# Shaping a minibinder for a helicase surface

A phenylalanine on one of the target's helices stands out at this site, set among leucines, an isoleucine and an alanine, with arginine-bearing loops nearby. The target is a helicase ATP-binding domain-containing protein, possibly a single domain of it, and the binder is a helical miniprotein of 94 residues.

Target sequence: MNAIDKNPSPRLRQQRAAIDGAMSRDRGRLLGMLSRCQAKPQDAALAATFEQALQASVQRRQVRAQQQPSITLDPQLPIAREADAIIELIRDHQVVVIAGETGSGKTTQLPKLCLAAGRGQAGMIGCTQPRRIAARAVASRVAQELQSELGQLVGFQVRFNDKVSDDSRIKFMTDGILLAEIASDRWLSNYDTIIVDEAHERSLNIDFLLGYLKQLLRKRPDLKLIVTSATIDTERFAQHFDNAPVISVEGRTFPVEVHHPPGCARRRADLPAWRT

Starting binder sequence: HDYADEILELIRRLLRYVFEGDSDGPSEEETRKIIEELQKALRKQLIEALGYSEEEAEEIIEQIMRIFEVVKRFFPPDMIDDIADWILDRIVSR

This is the structural model for those sequences.
Amino acid sequence: MNAIDKNPSPRLRQQRAAIDGAMSRDRGRLLGMLSRCQAKPQDAALAATFEQALQASVQRRQVRAQQQPSITLDPQLPIAREADAIIELIRDHQVVVIAGETGSGKTTQLPKLCLAAGRGQAGMIGCTQPRRIAARAVASRVAQELQSELGQLVGFQVRFNDKVSDDSRIKFMTDGILLAEIASDRWLSNYDTIIVDEAHERSLNIDFLLGYLKQLLRKRPDLKLIVTSATIDTERFAQHFDNAPVISVEGRTFPVEVHHPPGCARRRADLPAWRT
Amino acid sequence: HDYADEILELIRRLLRYVFEGDSDGPSEEETRKIIEELQKALRKQLIEALGYSEEEAEEIIEQIMRIFEVVKRFFPPDMIDDIADWILDRIVSR
Repeated sequence: MNAIDKNPSPRLRQQRAAIDGAMSRDRGRLLGMLSRCQAKPQDAALAATFEQALQASVQRRQVRAQQQPSITLDPQLPIAREADAIIELIRDHQVVVIAGETGSGKTTQLPKLCLAAGRGQAGMIGCTQPRRIAARAVASRVAQELQSELGQLVGFQVRFNDKVSDDSRIKFMTDGILLAEIASDRWLSNYDTIIVDEAHERSLNIDFLLGYLKQLLRKRPDLKLIVTSATIDTERFAQHFDNAPVISVEGRTFPVEVHHPPGCARRRADLPAWRT
Repeated sequence: HDYADEILELIRRLLRYVFEGDSDGPSEEETRKIIEELQKALRKQLIEALGYSEEEAEEIIEQIMRIFEVVKRFFPPDMIDDIADWILDRIVSR
């Protein structure tokens, strides 16, 4: 038994790569099981248990990929004009900033664009709202637009009230609910995508979440973040996430002009580093 | 200003009690009462010194306490001053 293996075998590299194809919620458990298999290479039962768990998780992800819901956008919403560009940005970048005013369609349509970009297969798409009533109402509308009963494909969670299942792809929640989930699961492992909506509202919850997520994204390269904000504030959020790409969508009322990001925004102090 | 230092000290004490309480280990009931008193003092300062409404001050207190649950779980205690400074910066800047 080798004390240290600095050059993992081709089989080990393949096993680690296969874990990347599993459900996000299973990744930590599978990596732990693999580590135990490496420590006891003669234990055939342990290896078989790992392989069964890995294949079950990969198969579940593959089933979710095959069961892609039919996605239709409301063509009258301004965000529909940018749908292809937004999908490409989500595919190509870990963080995307969406600038848009009320009525642009970002809250209801953006989770559907995430599905179209292939998100919601390894985990859920979590969407925060600042207010409880908005979370339930938006979830109902998106569920209806995706022709699914609320609580199945699309669910919600607010304090003392939820309707969500293991099969859900999209979950609307308050920012406080996501913060509470961090306390139970520092990795937010049930999610493959998080949308922080209305970030310009600048609550302490939103600011803390953005600082926490910046650190988490470095440790979870599979996790993607989308930040939405009113047009004026988007430069600050892009700068916070190492100059993440920004795309603007116009509101339905067509305010004065499409804003370009200002050249500079002073960064706020970062959240201190958390313990690993 | 005096108000910033006072608010910072309230936040620091509140977080310290959320972590461990007093050095001599007060009872769970005593810790809860001290936390409630610190929350009341902080609420007063948010309203009187910073001009928040009562509703805004209550929301800020609730958000601070939710943040502290994460900090208690995942941040080491020697970061109390840094976390408190971070919170103060957010609540005085707007």

All structures and binding changes here are computed, not measured in a laboratory.

That phenylalanine is the target's Phe208, and the binder approaches it with helices 3 and 4. Each step makes one or more replacements in the working design, meaning the best binder so far.

## 1. p.Trp86Tyr

Can tyrosine stand in for tryptophan on the binder's helix 4?

Prediction: The replacement is predicted to weaken binding greatly. Trp86 lies against target Asp207, Phe208 and Leu271 and hydrogen-bonds to the backbone of Ala269. The variant cannot be placed reliably, so its contacts are unknown. Tyrosine's smaller ring may be unable to provide both the packing and the hydrogen bond. Trp86 stays.

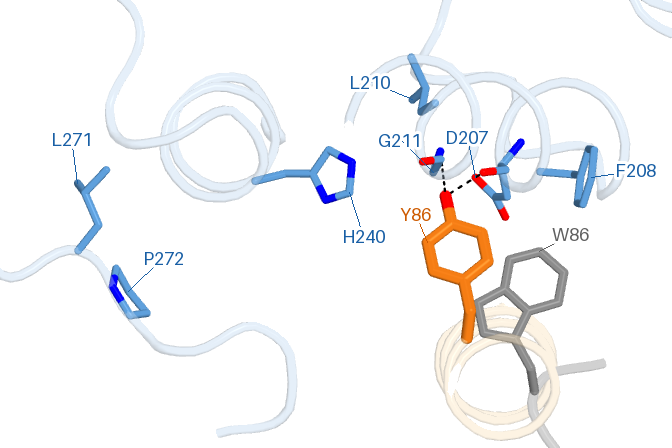
Close-up of p.Trp86Tyr, with the old side chain gray, the new one orange, and target residues including Asp207, Phe208 and Leu271 blue. These views use one predicted model apiece and draw its polar contacts as dashes; only those that persist from model to model count as bonds in the text.

## 2. p.Ile64Tyr

What follows when an isoleucine on helix 3 becomes a larger aromatic residue?

Prediction: Predicted affinity falls sharply. Binder Ile64 rests against target Leu204, a pairing of aliphatic side chains, whereas the variant has no dependable bound arrangement. A rigid ring with a polar tip plausibly fits this spot poorly. The working design keeps Ile64.

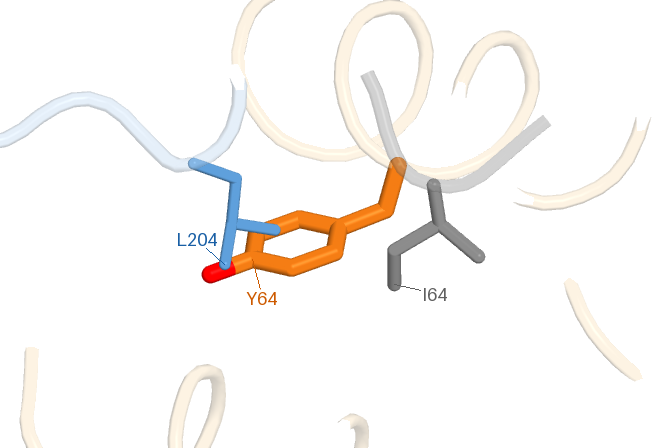
The p.Ile64Tyr variant laid onto the earlier design's pose, beside target Leu204.

## 3. p.Phe74Asp and p.Asp89Glu

How does the binder fare with a new acid on helix 3 and a longer one on helix 4?

Prediction: The pair is predicted to be strongly deleterious. Binder Phe74 covers target Ile182, Ala183 and Arg186 and shares a backbone hydrogen bond with Arg275, while binder Asp89 only grazes target Arg268. The variant's placement is uncertain. Putting a charge against a largely nonpolar patch is the likelier cause, but the effects cannot be separated. Neither replacement is kept.

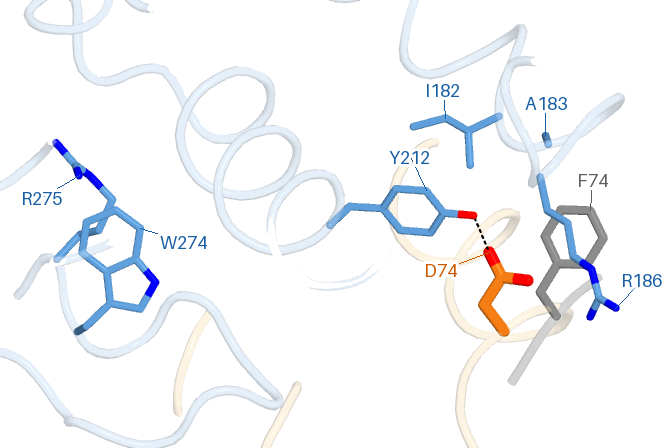
The p.Phe74Asp replacement with target Ile182, Ala183, Arg186 and Arg275.

## 4. p.Phe75Lys

What does lysine do in the loop between binder helices 3 and 4?

Prediction: Predicted binding is greatly reduced. Phe75 nestles against target Leu271, Ala273 and Trp274, but lysine finds no lasting partner. Binder Phe74 gains contact with target Tyr212 while losing Ala183 and its bond to Arg275, and binder Trp86 parts from target Leu271. The ring at 75 thus appears to help position its neighbors, and it stays.

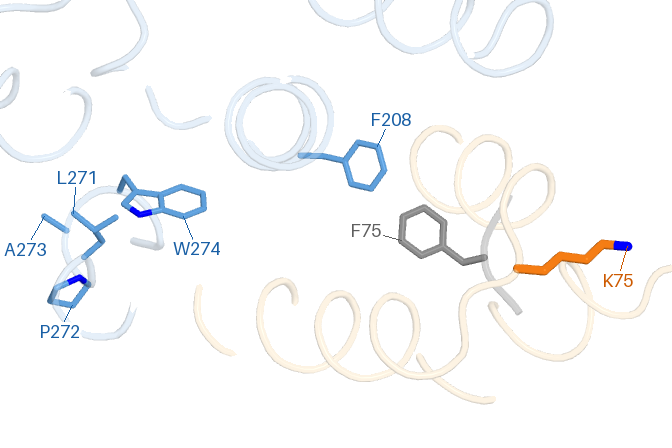
The p.Phe75Lys replacement near target Leu271, Ala273 and Trp274.

## 5. p.Phe75Val

How does a small hydrophobic residue serve at the same position?

Prediction: Valine is also predicted to be very harmful. It retains none of the ring's steady contacts. Hydrogen bonds to the target backbone disappear too, from binder Phe74 to Arg275 and from binder Trp86 and Arg90 to Ala269. Being nonpolar seems insufficient without the ring's reach and breadth. Phe75 is retained.

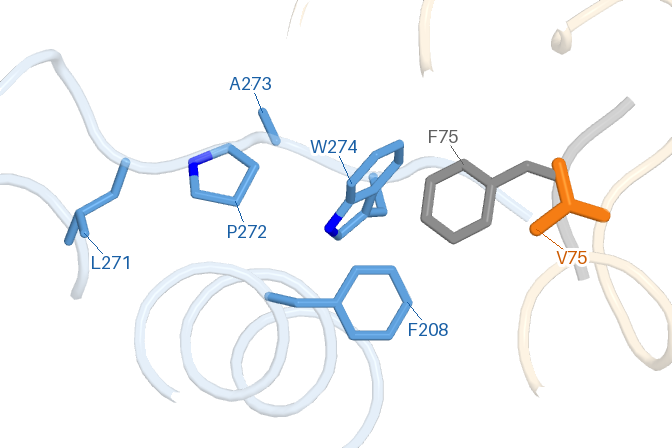
The p.Phe75Val replacement with target Phe208 and Leu271 through Trp274.

## 6. p.Arg90Gln

What is the effect of removing a positive charge from helix 4?

Prediction: Predicted affinity falls steeply. Binder Arg90 forms a salt bridge with target Asp207, leans on Leu204 and hydrogen-bonds to the Ala269 backbone, although it sits near the positive Arg202. No trustworthy complex emerges with glutamine, which is shorter and cannot form a salt bridge. Arginine's favorable contacts probably outweigh the repulsion, and Arg90 remains.

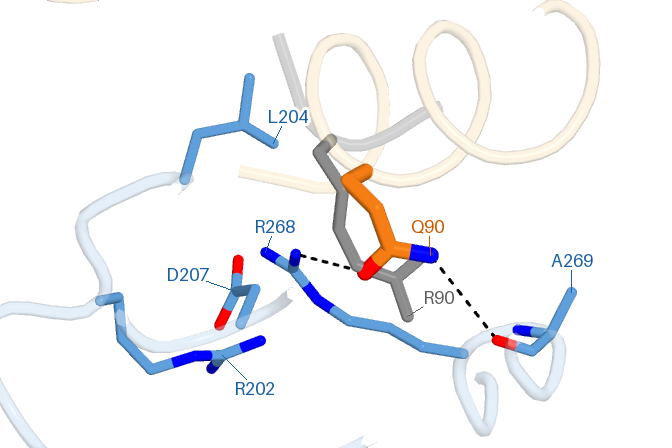
The p.Arg90Gln replacement among target Arg202, Leu204, Asp207 and Ala269.

## 7. p.Phe74His

What happens when the ring at the end of helix 3 becomes polar?

Prediction: The replacement is predicted to strengthen binding. Like phenylalanine, His74 fits against target Ile182, Ala183 and Arg186. It adds hydrogen bonds to the Ile182 and Ala183 backbone, though the bond to Arg275 is no longer seen. Elsewhere, binder Gln63 gains a hydrogen bond to the backbone of target Asn205, and binder Phe75 loses target Ala273.

Histidine probably suits this spot because it offers a flat ring together with hydrogen-bond donation, both of which aspartate lacks. His74 enters the working design.

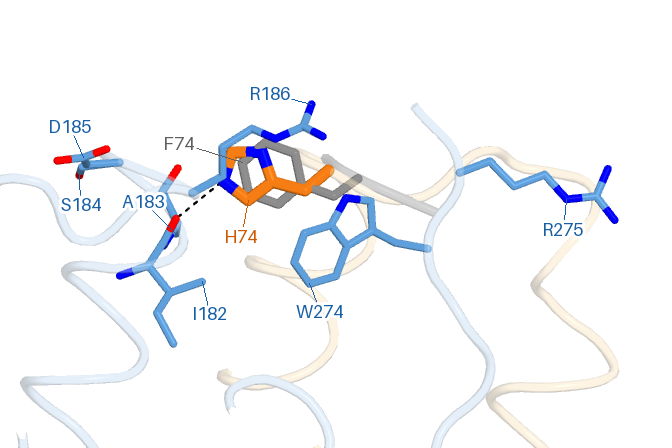
The p.Phe74His replacement beside target Ile182, Ala183 and Arg186.

## 8. p.Ile60Ala and p.Asp78Asn

What comes of trimming a side chain on helix 3 while neutralizing one on helix 4?

Prediction: Together they are predicted to weaken binding severely. Binder Ile60 merely brushes target Leu204, binder Asp78 has no consistent target partner, and the variant cannot be positioned with confidence. The contacts do not explain this result, though the binder's own fold may be affected. Both replacements are dropped.

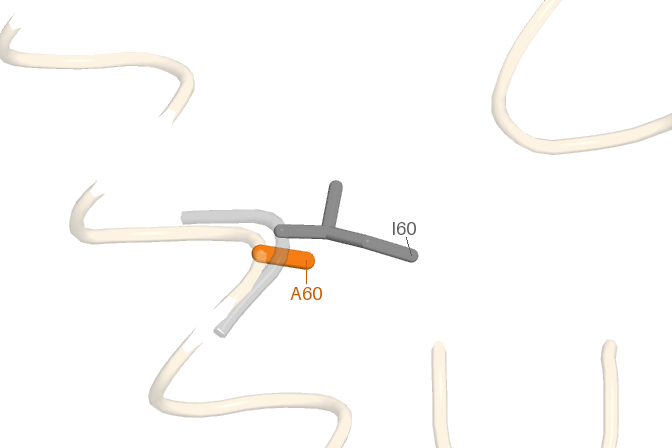
Close-up of p.Ile60Ala, with no target residue near enough to be drawn.

## 9. p.Arg66Tyr

How does the design respond when an arginine on helix 3 becomes aromatic?

Prediction: Predicted binding is much reduced. In the working design, Arg66 touches target Gly176 and lies near the like-charged Arg159. Tyrosine removes that charge, yet yields no reliable binding mode. Its stiff ring may not fit where a flexible chain does. The working design is unchanged.

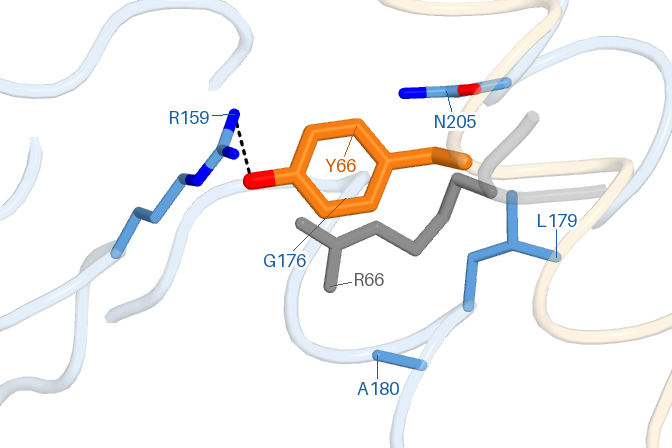
The p.Arg66Tyr replacement with target Arg159, Gly176, Leu179 and Asn205.

## 10. p.Trp86Asn and p.Arg94Tyr

What results from a small amide on helix 4 and a tyrosine at the binder's C-terminus?

Prediction: The combination is predicted to be highly deleterious. Trp86 here spans target Leu204, Asp207, Phe208, Leu271 and Pro272 and bonds to the Ala269 backbone, while binder Arg94 scarcely reaches target Arg268. The new contacts are too uncertain to describe. Losing the broad indole ring is a likely cause given step 1, although neither replacement is tested alone. Both are set aside.

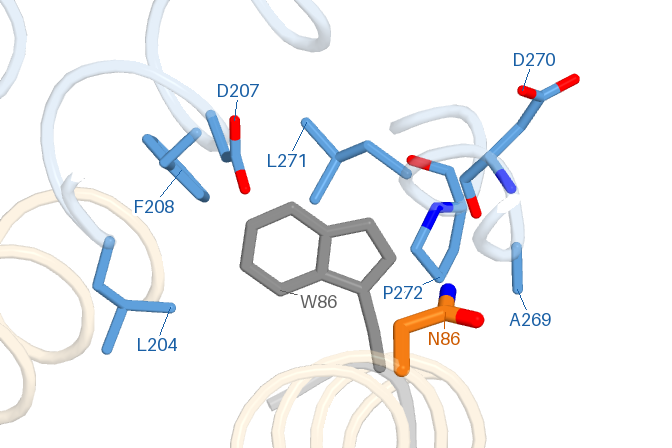
The variant carrying p.Trp86Asn laid onto the earlier design's pose, near target Asp207, Phe208, Leu271 and Pro272.

## 11. p.Arg66Gln and p.Arg94Gln

What if these arginines, on helix 3 and at the C-terminus, both become glutamine?

Prediction: Predicted affinity rises. Binder position 66 trades its contact with target Gly176 and its like-charge proximity to Arg159 for a hydrogen bond to Asn205. Position 94 stays marginal, skimming target Arg202 instead of Arg268. Binder Arg73 loses its hydrogen bond to the backbone of target Ala183.

A neutral, flexible amide may ease repulsion without tyrosine's bulk. However, both replacements remove positive charge near target arginines, so neither earns sole credit. Both join the working design.

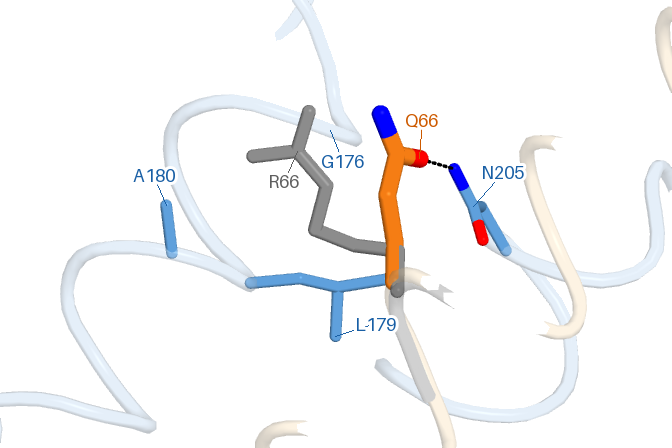
The p.Arg66Gln replacement beside target Gly176, Leu179, Ala180 and Asn205.

## 12. p.Tyr52Phe and p.Gln66Tyr

How does tyrosine at position 66 fare when a binder loop also loses a hydroxyl group?

Prediction: This pair is predicted to be very harmful. Binder Tyr52 makes no persistent contact with the target, whereas Gln66 hydrogen-bonds to target Asn205. The variant settles into no convincing pose. The outcome echoes step 9 and suggests that tyrosine suits position 66 poorly, though a contribution from Phe52 cannot be excluded. Neither is carried forward.

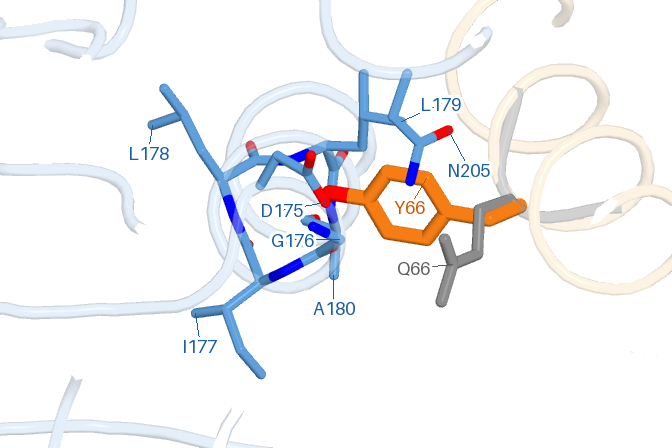
The variant carrying p.Gln66Tyr laid onto the earlier design's pose, with target Gly176, Leu179 and Asn205.

## 13. p.Phe75Lys

With His74, Gln66 and Gln94 now in the binder, what does lysine do in the loop?

Prediction: It is again predicted to weaken binding greatly. Phe75 now sits against target Phe208 and Trp274, and lysine holds no stable contact in its place. Similar outcomes in two backgrounds suggest that this aromatic patch favors a large nonpolar partner. Phe75 stays.

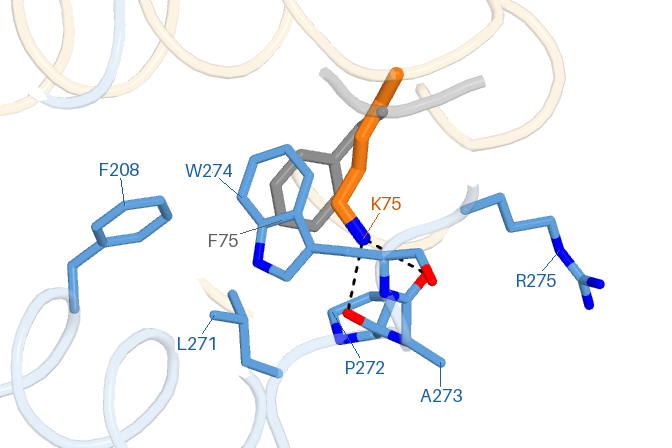
The p.Phe75Lys replacement near target Phe208, Pro272 and Trp274.

## 14. p.Val70Ile

What difference does one extra carbon make on helix 3?

Prediction: Predicted binding is reduced, though less drastically than in the other losses. Valine and isoleucine both contact target Leu179, Ile182, Ala183 and Phe208. The differences lie nearby: binder Glu62 loses its salt bridge to target Arg159, and binder Gln66 leaves target Asn205 to bond with the Gly176 backbone and touch Gly176 and Leu179. The added bulk may nudge the helix enough to rearrange these polar contacts. Val70 is kept.

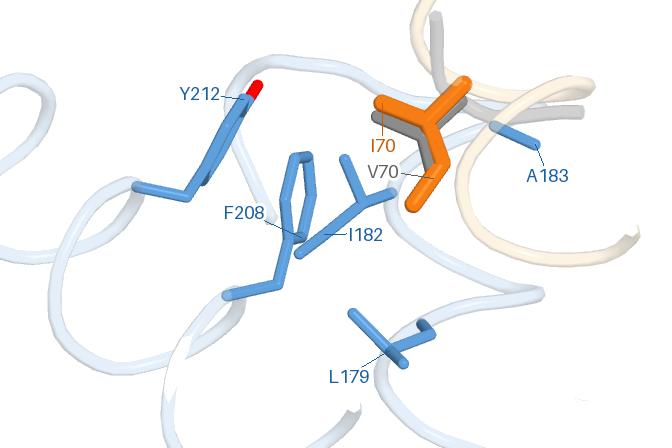
The p.Val70Ile replacement among target Leu179, Ile182, Ala183 and Phe208.

## The resulting design

The best design overall comes from step 11 and carries p.Arg66Gln, p.Phe74His and p.Arg94Gln. Its predicted binding is greatly improved over the start, and its interface is modelled with confidence.

Final binder sequence: HDYADEILELIRRLLRYVFEGDSDGPSEEETRKIIEELQKALRKQLIEALGYSEEEAEEIIEQIMQIFEVVKRHFPPDMIDDIADWILDRIVSQ

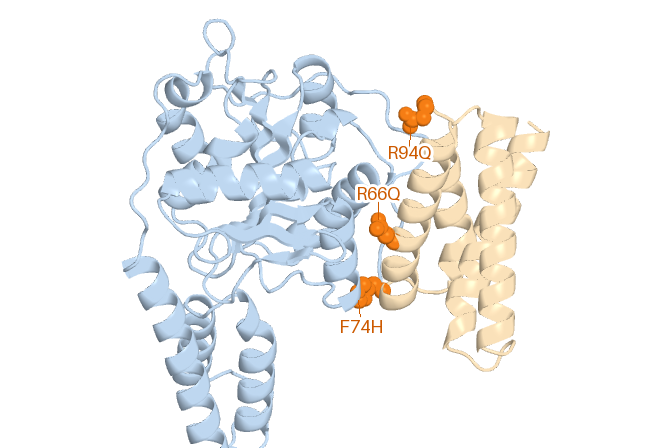
The whole final complex, with the target pale blue, the binder pale orange and the side chains that differ from the start as orange spheres.

## What this target wants from a binder

The predictions favor a closely fitted hydrophobic center. Binder Ile64, Ile67, Val70 and Val71 together cover target Leu204, Phe208 and the Leu179, Ile182 and Ala183 patch. Large aromatics are preferred at binder positions 75 and 86, with phenylalanine meeting target Phe208 and Trp274, and tryptophan reaching from Leu204 to Leu271. Binder Met79, Asp82 and Ile83 meet target Pro272, though their preferences are untested.

Around this center, the predictions favor matched polar groups on the binder: Arg90 for target Asp207, His74 for the Ile182 and Ala183 backbone, and Gln66, tested only alongside Gln94, for Asn205. Binder Glu62 pairs with target Arg132 and Arg159, and binder Gln63 bonds to the backbone of target Leu204 and Asn205.

The predictions argue against shrinking Trp86, putting lysine or valine at 75, tyrosine at 64 or 66, isoleucine at 70 or glutamine at 90. Aspartate at 74 is suspect, though only tested in a pair. Even positions with little target contact deserve care, since replacing Ile60 and Asp78 together sharply lowers predicted affinity.